The target is a DUF2384 domain-containing protein from a Gammaproteobacteria bacterium.

Target sequence: MSANLMQVLGGRQVFGARAHRVDLLAEIERGLPIKAYERVAHTLALSPDEEDRLLQVSLRTRARWKRRSRLDPAVSDRVARLARILALAEEVLEDRSHAVGWLREPSESLGGRRPLEVLATDAGAEKVSNLLYQMEYGLYA

Starting antibody Fv, numbered sequentially along each chain: VH: EVKLVESGGGLVKPGGSLKLSCTASGITDNGFRMSWVRQIPEKRLEWVASIKSSGEAFYPDSVKGRFTISRDNVRNILYLQMSSLRSEDTALYYCARNRSFYYWGQGTLVTVSS VL: DIVMTQAAFSNPVTLGTSASISCRSTKSLLSSDGSQYLYWYLQKPGQSPQLLIYQVSNRVSGVPDRFSSSGSGTDFTLRISRVEAEDVGVYYCAQRLGNPYTFGGGTKLEIK

Modelled complex:
Amino acid sequence: MSANLMQVLGGRQVFGARAHRVDLLAEIERGLPIKAYERVAHTLALSPDEEDRLLQVSLRTRARWKRRSRLDPAVSDRVARLARILALAEEVLEDRSHAVGWLREPSESLGGRRPLEVLATDAGAEKVSNLLYQMEYGLYA
Amino acid sequence: EVKLVESGGGLVKPGGSLKLSCTASGITDNGFRMSWVRQIPEKRLEWVASIKSSGEAFYPDSVKGRFTISRDNVRNILYLQMSSLRSEDTALYYCARNRSFYYWGQGTLVTVSS
Amino acid sequence: DIVMTQAAFSNPVTLGTSASISCRSTKSLLSSDGSQYLYWYLQKPGQSPQLLIYQVSNRVSGVPDRFSSSGSGTDFTLRISRVEAEDVGVYYCAQRLGNPYTFGGGTKLEIK
């Protein structure tokens, strides 16, 4: 797991002193801390509709979290997906504000859709990841 | 297509100063890191400076304190202000773009000689 | 500084055969994120360098699949199968793990 990915998930403030040693696979299987969800959603400025579409997190789901400190594993996997793409965009564009803006701007390479819109699936995330690598290592679309 | 064109190279005496420019065209996003890389003909490539779109700049010790990289994000121009030039600064100076040095210009020659 | 070492010349090769170019670093290029920040560039005669391979083994779009690269830690190899006349030039390895970014001295591909 890259150092930037851990920081997107909240780093030491979410995982404590052992943040640099976190096994992401084990954390996803156990459930990410709810604070990691909050950090990703805040950084991407997700609306409630976007939280539902991208993460499948309804108001009812969030109400159940008031009695827990960790996300369901399925939600954790979807949060990790967004975090990986945000971390990659931050790495390629070297600026968080630019990365978030890029994720929200329509892209011809995605048929006019915003990169953020297609992150509801692994296939969409793969397309966005490939686009970011092409921007860094190939023709800019 | 992205195209980078360097200019401002020339002959200068030791201790002198020179300012290089690189004009970028075909760019639709000016958020990428830009860099200067130099090459003594038929010899090693050497990274000289990089700058993020934020203006944050990076240098190796060999030029730190003598060279200043800057950029104009509106005009898409990269600059290298060189001072206290030495004979070992003689090289072809390339402009490069992206963290990976994917795009390169043709280079501009700087000769430091008495 | 991480020093990148290459031989100045490859063994001369016959067109259509394979060539290998070695690169060695003074420190492991393996990052804590599992990536290795080793890059290959080709400078054809009279041209600027061009990126061929990023992060050890990934070909840049448009680079023929006869170019491949492997290695780990401190030892890396670029292999060119079925060498063509247009492959002539100087091949540089470079690292972007540490500051400063550093290049090898380049290896000139020679054809018999």
């Amino acid at each position: 797991m890259s150092a930037n990915l851990m920081q997107v998930l909240g780093g030491r403030q979410v995982f404590g002193a052992r943040a640099h040693r976190v096994d992401l696979l084990a954390e996803i299987e156990r459930g990410l801390p709810i604070k990691a969800y909050e950090r990703v959603a805040h950084t991407l400025a997700l609306s409630p509709d976007e939280e539902d579409r991208l993460l499948q997190v309804s108001l009812r789901t969030r109400a159940r979290w008031k009695r827990r400190s960790r996300l369901d594993p399925a939600v954790s996997d979807r949060v990790a997906r967004l975090a990986r793409i945000l971390a990659l965009a931050e790495e390629v564009l070297e600026d968080r504000s630019h990365a978030v803006g890029w994720l929200r701007e329509p892209s011809e390479s995605l048929g006019g859709r915003r990169p953020l819109e297609v992150l509801a699936t692994d296939a969409g995330a793969e397309k966005v990841s490939n686009l970011l690598y092409q921007m860094e290592y190939g023709l800019y679309a | 297509e992205v195209k980078l064109v360097e200019s401002g190279g020339g002959l200068v005496k030791p201790g002198g100063s020179l300012k290089l420019s690189c004009t970028a065209s075909g760019i639709t996003d000016n958020g990428f890191r830009m860099s200067w890389v130099r090459q003594i003909p038929e010899k090693r490539l050497e990274w000289v400076a990089s700058i993020k779109s934020s203006g944050e700049a990076f240098y190796p010790d060999s030029v730190k304190g003598r060279f200043t990289i800057s950029r104009d994000n509106v005009r898409n121009i990269l600059y290298l202000q060189m001072s206290s030039l030495r004979s070992e600064d003689t090289a072809l100076y390339y402009c490069a773009r992206n963290r990976s040095f994917y795009y390169w210009g043709q280079g501009t020659l700087v000769t430091v000689s008495s | 500084d991480i020093v990148m070492t290459q031989a100045a010349f490859s063994n001369p090769v016959t067109l259509g055969t394979s060539a290998s170019i070695s690169c060695r670093s003074t420190k492991s290029l393996l990052s804590s994120d599992g990536s290795q920040y080793l890059y290959w560039y080709l400078q054809k005669p009279g041209q600027s360098p061009q990126l061929l391979i990023y992060q050890v083994s990934n070909r840049v779009s448009g680079v023929p699949d006869r170019f491949s690269s492997s290695g780990s830690g401190t030892d890396f190899t670029l292999r060119i199968s079925r060498v063509e006349a247009e492959d002539v030039g100087v091949y540089y390895c470079a690292q972007r793990l540490g500051n400063p970014y550093t290049f090898g001295g380049g290896t000139k591909l020679e054809i018999k």

Every structure and effect described here comes from computational prediction, and none has been measured.

With heavy Tyr102→Asp + light Tyr54→Ile introduced, predicted affinity falls. In the starting design both rings lie against target Tyr137, and heavy Tyr102, in CDR-H3, also meets target Gly138. The variant cannot be placed reliably, perhaps because it loses two aromatic surfaces and brings a negative charge near target Glu136.

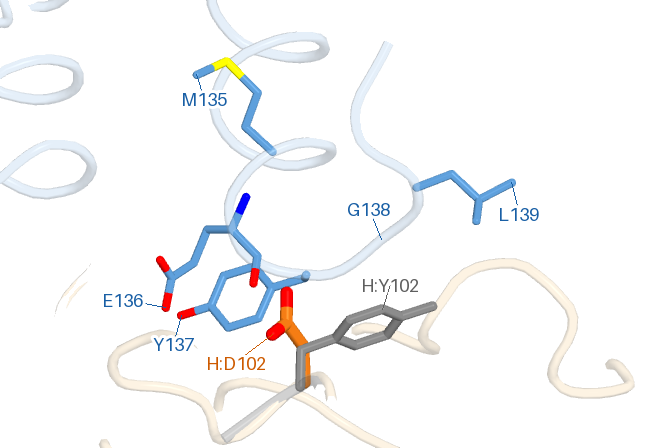
Heavy Tyr102→Asp, overlaid on the earlier pose near target Glu136, Tyr137 and Gly138, with the old side chain gray, the new one orange and the target blue. In every panel, a dashed line is a polar contact in that particular model; the description keeps to bonds found in a majority of the models.

In silico, heavy Thr28→Ile + light Asp33→Val should lower affinity. Heavy Thr28 in CDR-H1 only grazes target Tyr140, while light Asp33 in CDR-L1 rests against target Ser2. Both polar side chains become hydrophobic and the pose turns uncertain, which such modest contacts do little to explain.

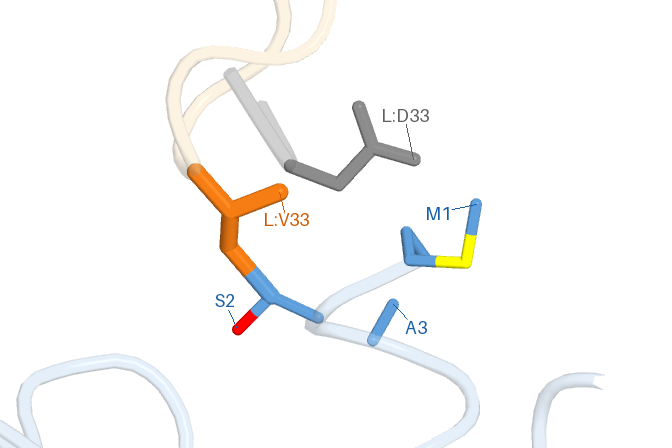
Light Asp33→Val beside target Met1, Ser2 and Ala3.

Heavy Thr28→Trp + light Val60→Lys is predicted to weaken binding. Light Val60, in CDR-L2, brushes target Tyr137. Added bulk at one edge of the site or added charge at the other could be responsible, but no dependable complex emerges to distinguish them.

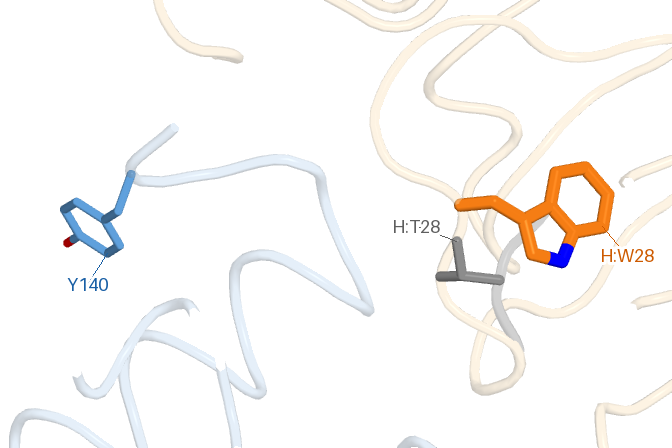
Heavy Thr28→Trp near target Tyr140.

With heavy Asp29→Asn + light Tyr54→Arg, modelled affinity drops and the pose is unresolved. Heavy Asp29 hydrogen-bonds to target His98, as an amide might also do. The framework residue light Tyr54 again loses its ring, and flexible, charged arginine may be a poorer partner for target Tyr137.

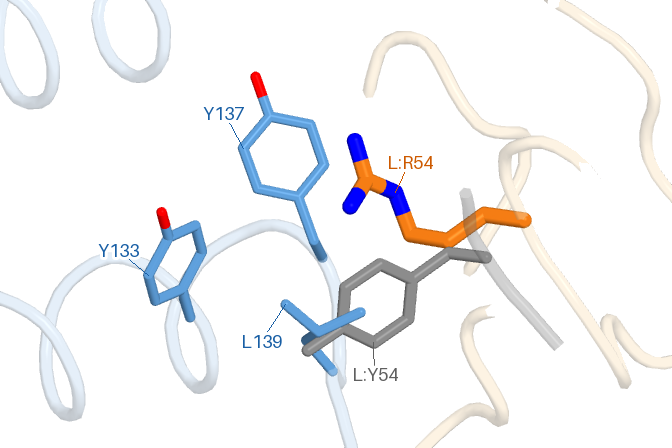
Light Tyr54→Arg with target Tyr133, Tyr137 and Leu139.

Heavy Arg33→Lys + light Val60→His should, by computation, reduce affinity. Heavy Arg33 in CDR-H1 lies along target Glu94 and forms a salt bridge with it. Lysine keeps the charge but lacks the broad guanidinium group, while histidine puts a polar ring near target Tyr137. With no trustworthy pose, either edit could be the cause.

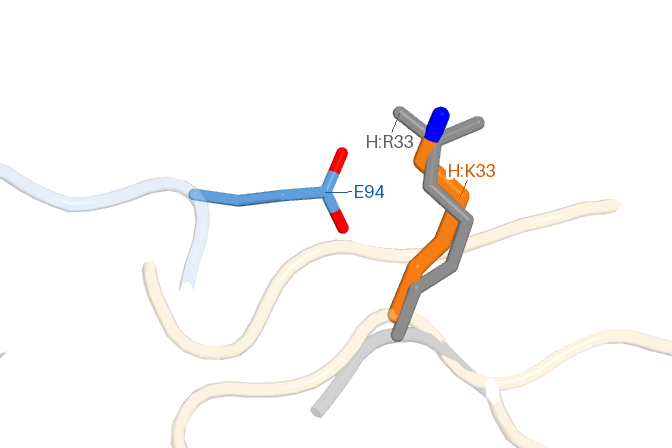
Heavy Arg33→Lys, overlaid on the earlier pose beside target Glu94.

Heavy Thr28→Val + heavy Arg99→His weakens predicted binding. Heavy Arg99 in CDR-H3 forms salt bridges with target Glu91 and Glu136, hydrogen-bonds to the Glu91 backbone and touches target Glu94. Shorter, mostly neutral histidine is unlikely to serve this acidic cluster, a plausible reason why the variant finds no settled position.

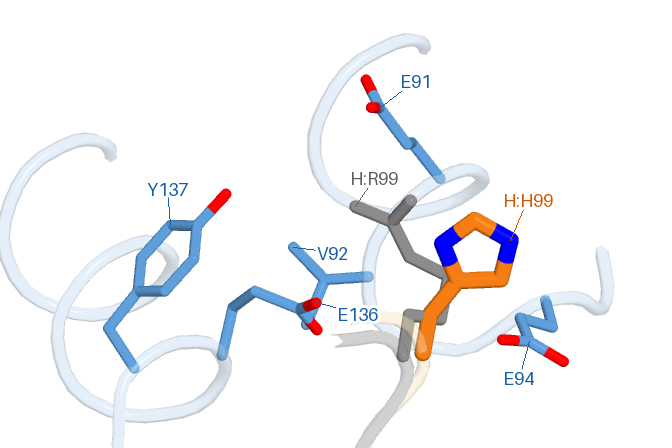
Heavy Arg99→His among target Glu91, Glu94 and Glu136.

With heavy Asp29→Gly + heavy Phe32→Trp + heavy Tyr103→Val in place, computed affinity declines. Glycine cannot supply the side-chain hydrogen bond to target His98, nor valine the one to the backbone of target Gly138. Tryptophan may also crowd the hydrophobic patch of target Val92, Leu93 and Met135 that heavy Phe32 covers. The pose is too uncertain to separate these effects.

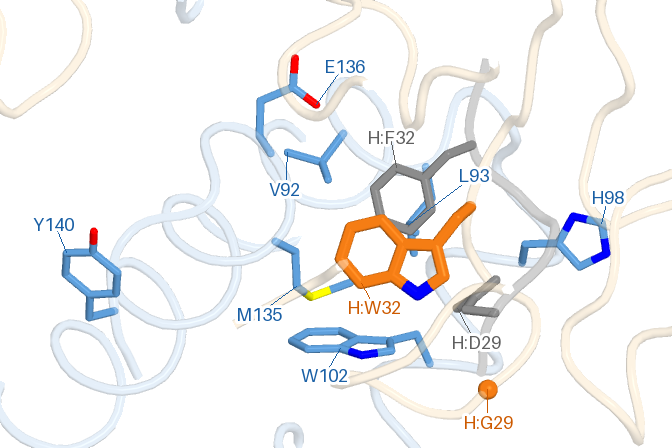
Heavy Phe32→Trp and heavy Asp29→Gly near target Val92, Leu93, His98 and Met135.

In silico, heavy Gly31→Asn + heavy Tyr102→Gln should leave affinity about the same. Asparagine adds a hydrogen bond to target His98, which glycine hardly reaches, and glutamine keeps the contacts with target Tyr137 and Gly138. The pose shifts, bringing light Gln50, Leu52 and Val60 against target Tyr140, while heavy Asp29, Phe32 and Ser100 each lose an interaction. Gains and losses appear to cancel, and the starting sequence remains the working design.

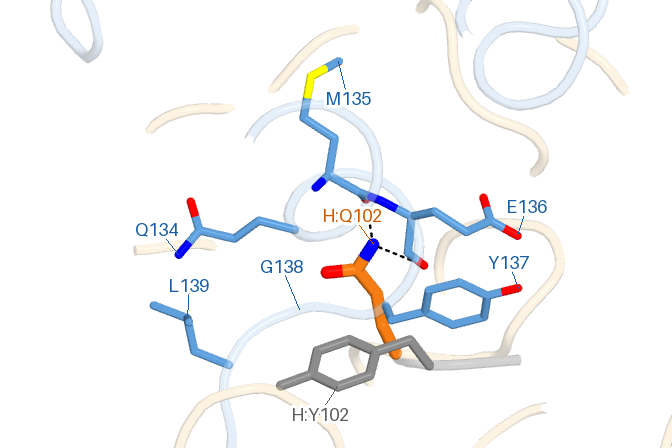
Heavy Tyr102→Gln beside target Glu136, Tyr137 and Gly138.

Heavy Asn98→His + heavy Arg99→Phe is expected to weaken binding. Heavy Asn98 hydrogen-bonds to the backbone of target Met135 and Glu136, a geometry that histidine may not reproduce, and phenylalanine offers no charge to the target's glutamates. No reliable complex is obtained.

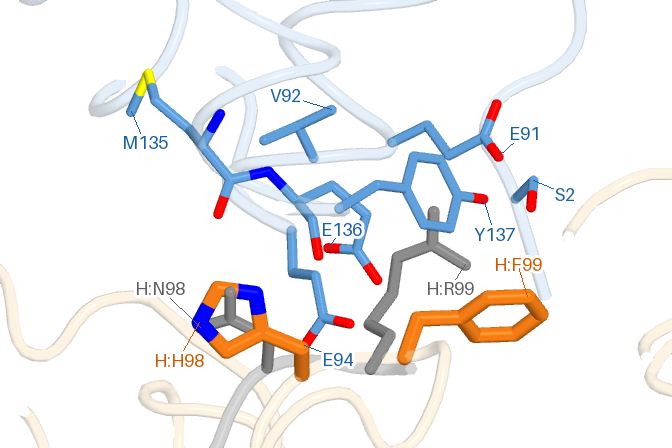
Heavy Arg99→Phe and heavy Asn98→His near target Glu91, Glu94, Met135 and Glu136.

With heavy Tyr102→Gln + heavy Tyr103→His introduced, predicted affinity rises, and both edits enter the working design. Glutamine again meets target Tyr137 and Gly138, so this position seems not to need a ring. Histidine gives up the hydrogen bond to target Gly138, and heavy Ser100 loses its backbone bond to target Glu136. The contacts therefore do not account for the gain.

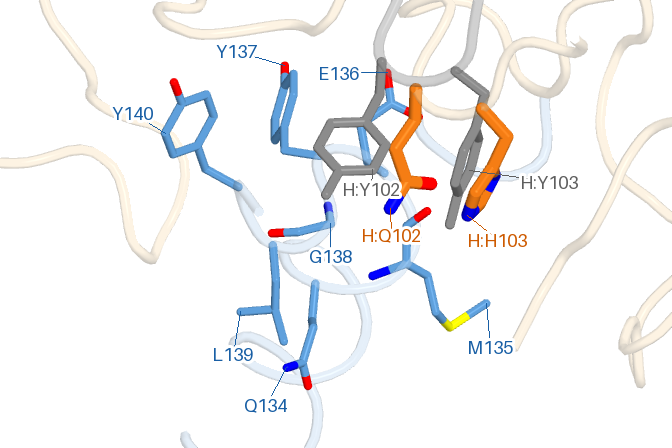
Heavy Tyr102→Gln and heavy Tyr103→His along target Gln134 to Tyr140.

Computationally, heavy Gly31→Leu + light Ser61→His should not appreciably alter affinity. Leucine reaches target Leu93 and His98. Histidine adds contact with target Leu139 and keeps the main-chain hydrogen bond between light position 61 and target Tyr140. The extra contact brings no evident benefit, and neither edit is kept.

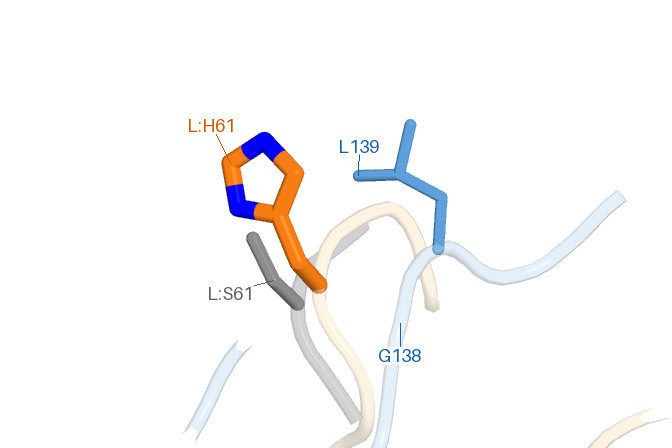
Light Ser61→His beside target Gly138 and Leu139.

Heavy Thr28→Gln + heavy Ala57→Thr has little effect on predicted binding. Neither position, in CDR-H1 and CDR-H2 respectively, holds a lasting contact with the target before or after, which fits the unchanged outcome. The working design stays as it is.

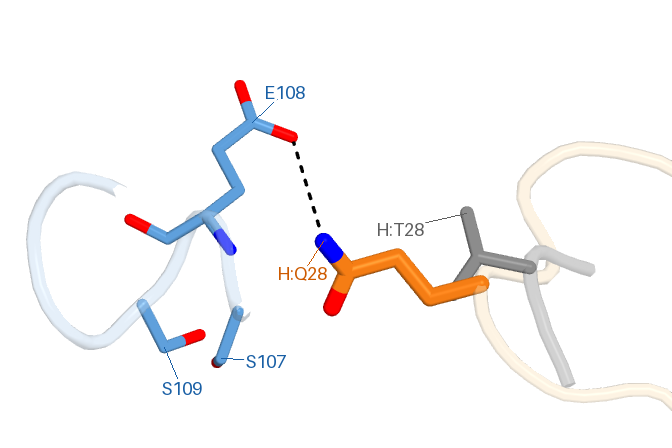
Heavy Thr28→Gln with target Ser107, Glu108 and Ser109.

With heavy Arg33→Lys + heavy Gln102→Asn, modelled affinity falls. Lysine preserves the salt bridge to target Glu94, and asparagine trades contact with target Gly138 for hydrogen bonds to the backbone of target Met135 and Glu136. Heavy Lys52, however, loses touch with target Glu94. Both variants carrying heavy Lys33 fare worse, suggesting that arginine's shape matters as well as its charge, though neither tests the edit alone.

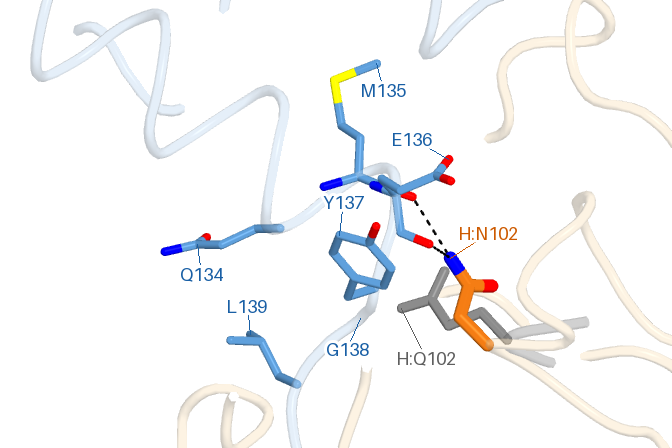
Heavy Gln102→Asn beside target Met135, Glu136 and Tyr137.

In silico, heavy Gly31→Leu + heavy Gln102→Thr + light Pro100→Ser should raise affinity, and all three are carried forward. Leucine settles against target Leu93, threonine retains contact with target Tyr137, and light position 100 in CDR-L3 stays clear of the target. The pose shifts, with heavy Arg97 replacing heavy Asn98 as a partner for the backbone of target Met135. Since heavy Leu31 brings no gain in its earlier pairing, the benefit may depend on its companions or on the new fit.

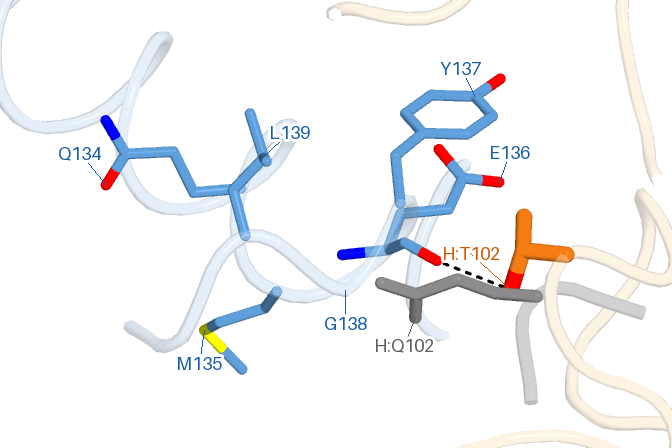
Heavy Gln102→Thr beside target Glu136, Tyr137 and Gly138.

Heavy Phe32→Leu + heavy Arg33→His is predicted to weaken binding severely. In the working design, heavy Phe32 spans target Val92, Leu93, Met135 and Glu136, while heavy Arg33 pairs with target Glu94. Removing the broad hydrophobic ring and the neighboring charge together probably undermines two anchors, and the variant has no credible pose.

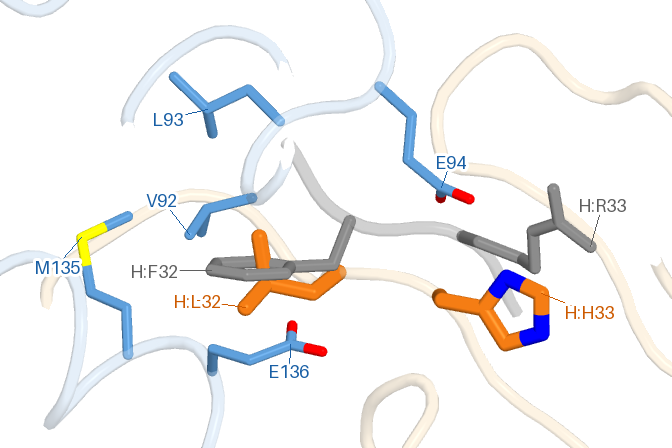
Heavy Phe32→Leu and heavy Arg33→His facing target Val92, Leu93, Glu94 and Met135.

With heavy Ser54→Thr + heavy His103→Tyr introduced, predicted affinity rises sharply, and this variant becomes the working design. Threonine's extra methyl group may help turn a glancing CDR-H2 contact with target Asp95 into a closer one. The restored tyrosine only skims target Gln134 and Gly138. Meanwhile, heavy Asn98 and Ser100 regain hydrogen bonds to target Met135 and Glu136 respectively, and heavy Arg99 gains a salt bridge to target Glu94, although heavy Phe32 and Arg97 lose some contacts. A better-seated CDR-H3 may explain the gain, but neither edit can be credited alone.

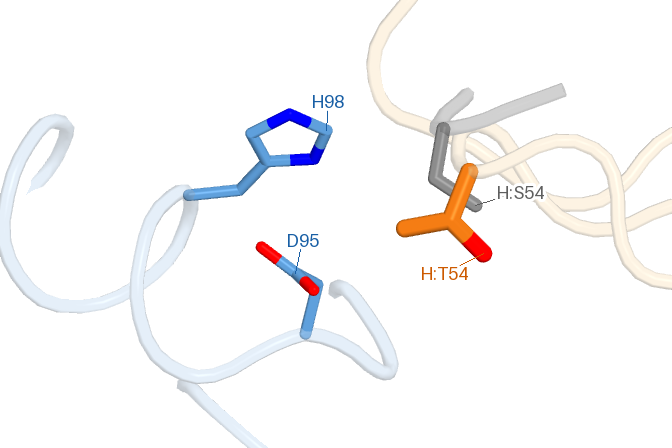
Heavy Ser54→Thr beside target Asp95 and His98.

Heavy Ser53→Arg + light Tyr37→Phe + light Tyr54→Trp should lower affinity in silico. Arginine keeps serine's hydrogen bond to target His98 and adds contact there, while tryptophan covers target Tyr133 as well as Tyr137. Against this, light position 37 loses its faint contact with target Glu91, and light Val60 parts from target Tyr137. The larger side chains may disturb the fit, but the contacts give no clear cause, and the edits are not kept.

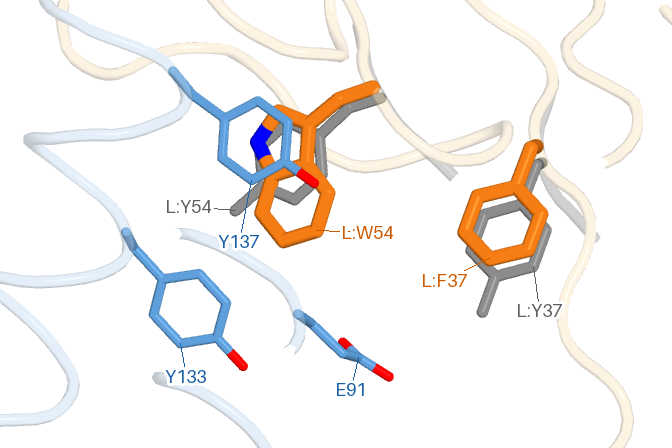
Light Tyr54→Trp and light Tyr37→Phe near target Glu91, Tyr133 and Tyr137.

The best design overall differs from the start by heavy Gly31→Leu + heavy Ser54→Thr + heavy Tyr102→Thr + light Pro100→Ser, with heavy Tyr103 restored. Its interface is modelled with confidence, and it is predicted to bind far better than the starting antibody.

Final sequence: VH: EVKLVESGGGLVKPGGSLKLSCTASGITDNLFRMSWVRQIPEKRLEWVASIKSTGEAFYPDSVKGRFTISRDNVRNILYLQMSSLRSEDTALYYCARNRSFTYWGQGTLVTVSS VL: DIVMTQAAFSNPVTLGTSASISCRSTKSLLSSDGSQYLYWYLQKPGQSPQLLIYQVSNRVSGVPDRFSSSGSGTDFTLRISRVEAEDVGVYYCAQRLGNSYTFGGGTKLEIK

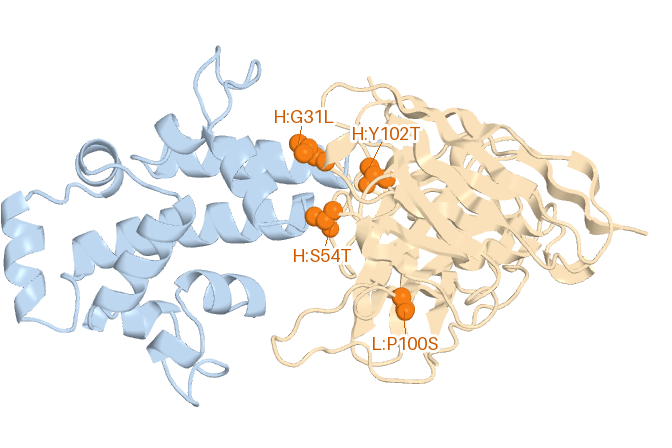
The final complex, with the target pale blue, the binder pale orange and side chains that differ from the start shown as orange spheres.

For this target, the predictions favor positive charge beside a hydrophobic anchor. Heavy Arg33 and Arg99 pair with target Glu94, the latter also with target Glu91, and heavy Lys52 bonds to the Glu94 backbone. Heavy Phe32, flanked by heavy Leu31, covers the patch around target Leu93 and Met135. Small hydroxyl-bearing residues at heavy positions 53 and 54 suit target His98 and Asp95.

Along the target's C-terminal stretch, the predictions favor compact, neutral hydrogen-bonding groups: heavy Asn98, Ser100 and Thr102 around target Met135 to Tyr137, with tyrosine retained at heavy position 103. Light Tyr54 and Val60 supply aromatic and nonpolar surface for target Tyr137, while light Gln50, Leu52, Val60, Val63 and Pro64 surround target Tyr140, held also by the main chain of light Ser61.

The edits to avoid are replacements of heavy Phe32, Arg33 or Arg99 and of light Tyr54 or Val60. Every variant containing one is predicted to bind less well, although each also carries another edit. Bulk added merely to gain contacts brings no dependable improvement in predicted binding.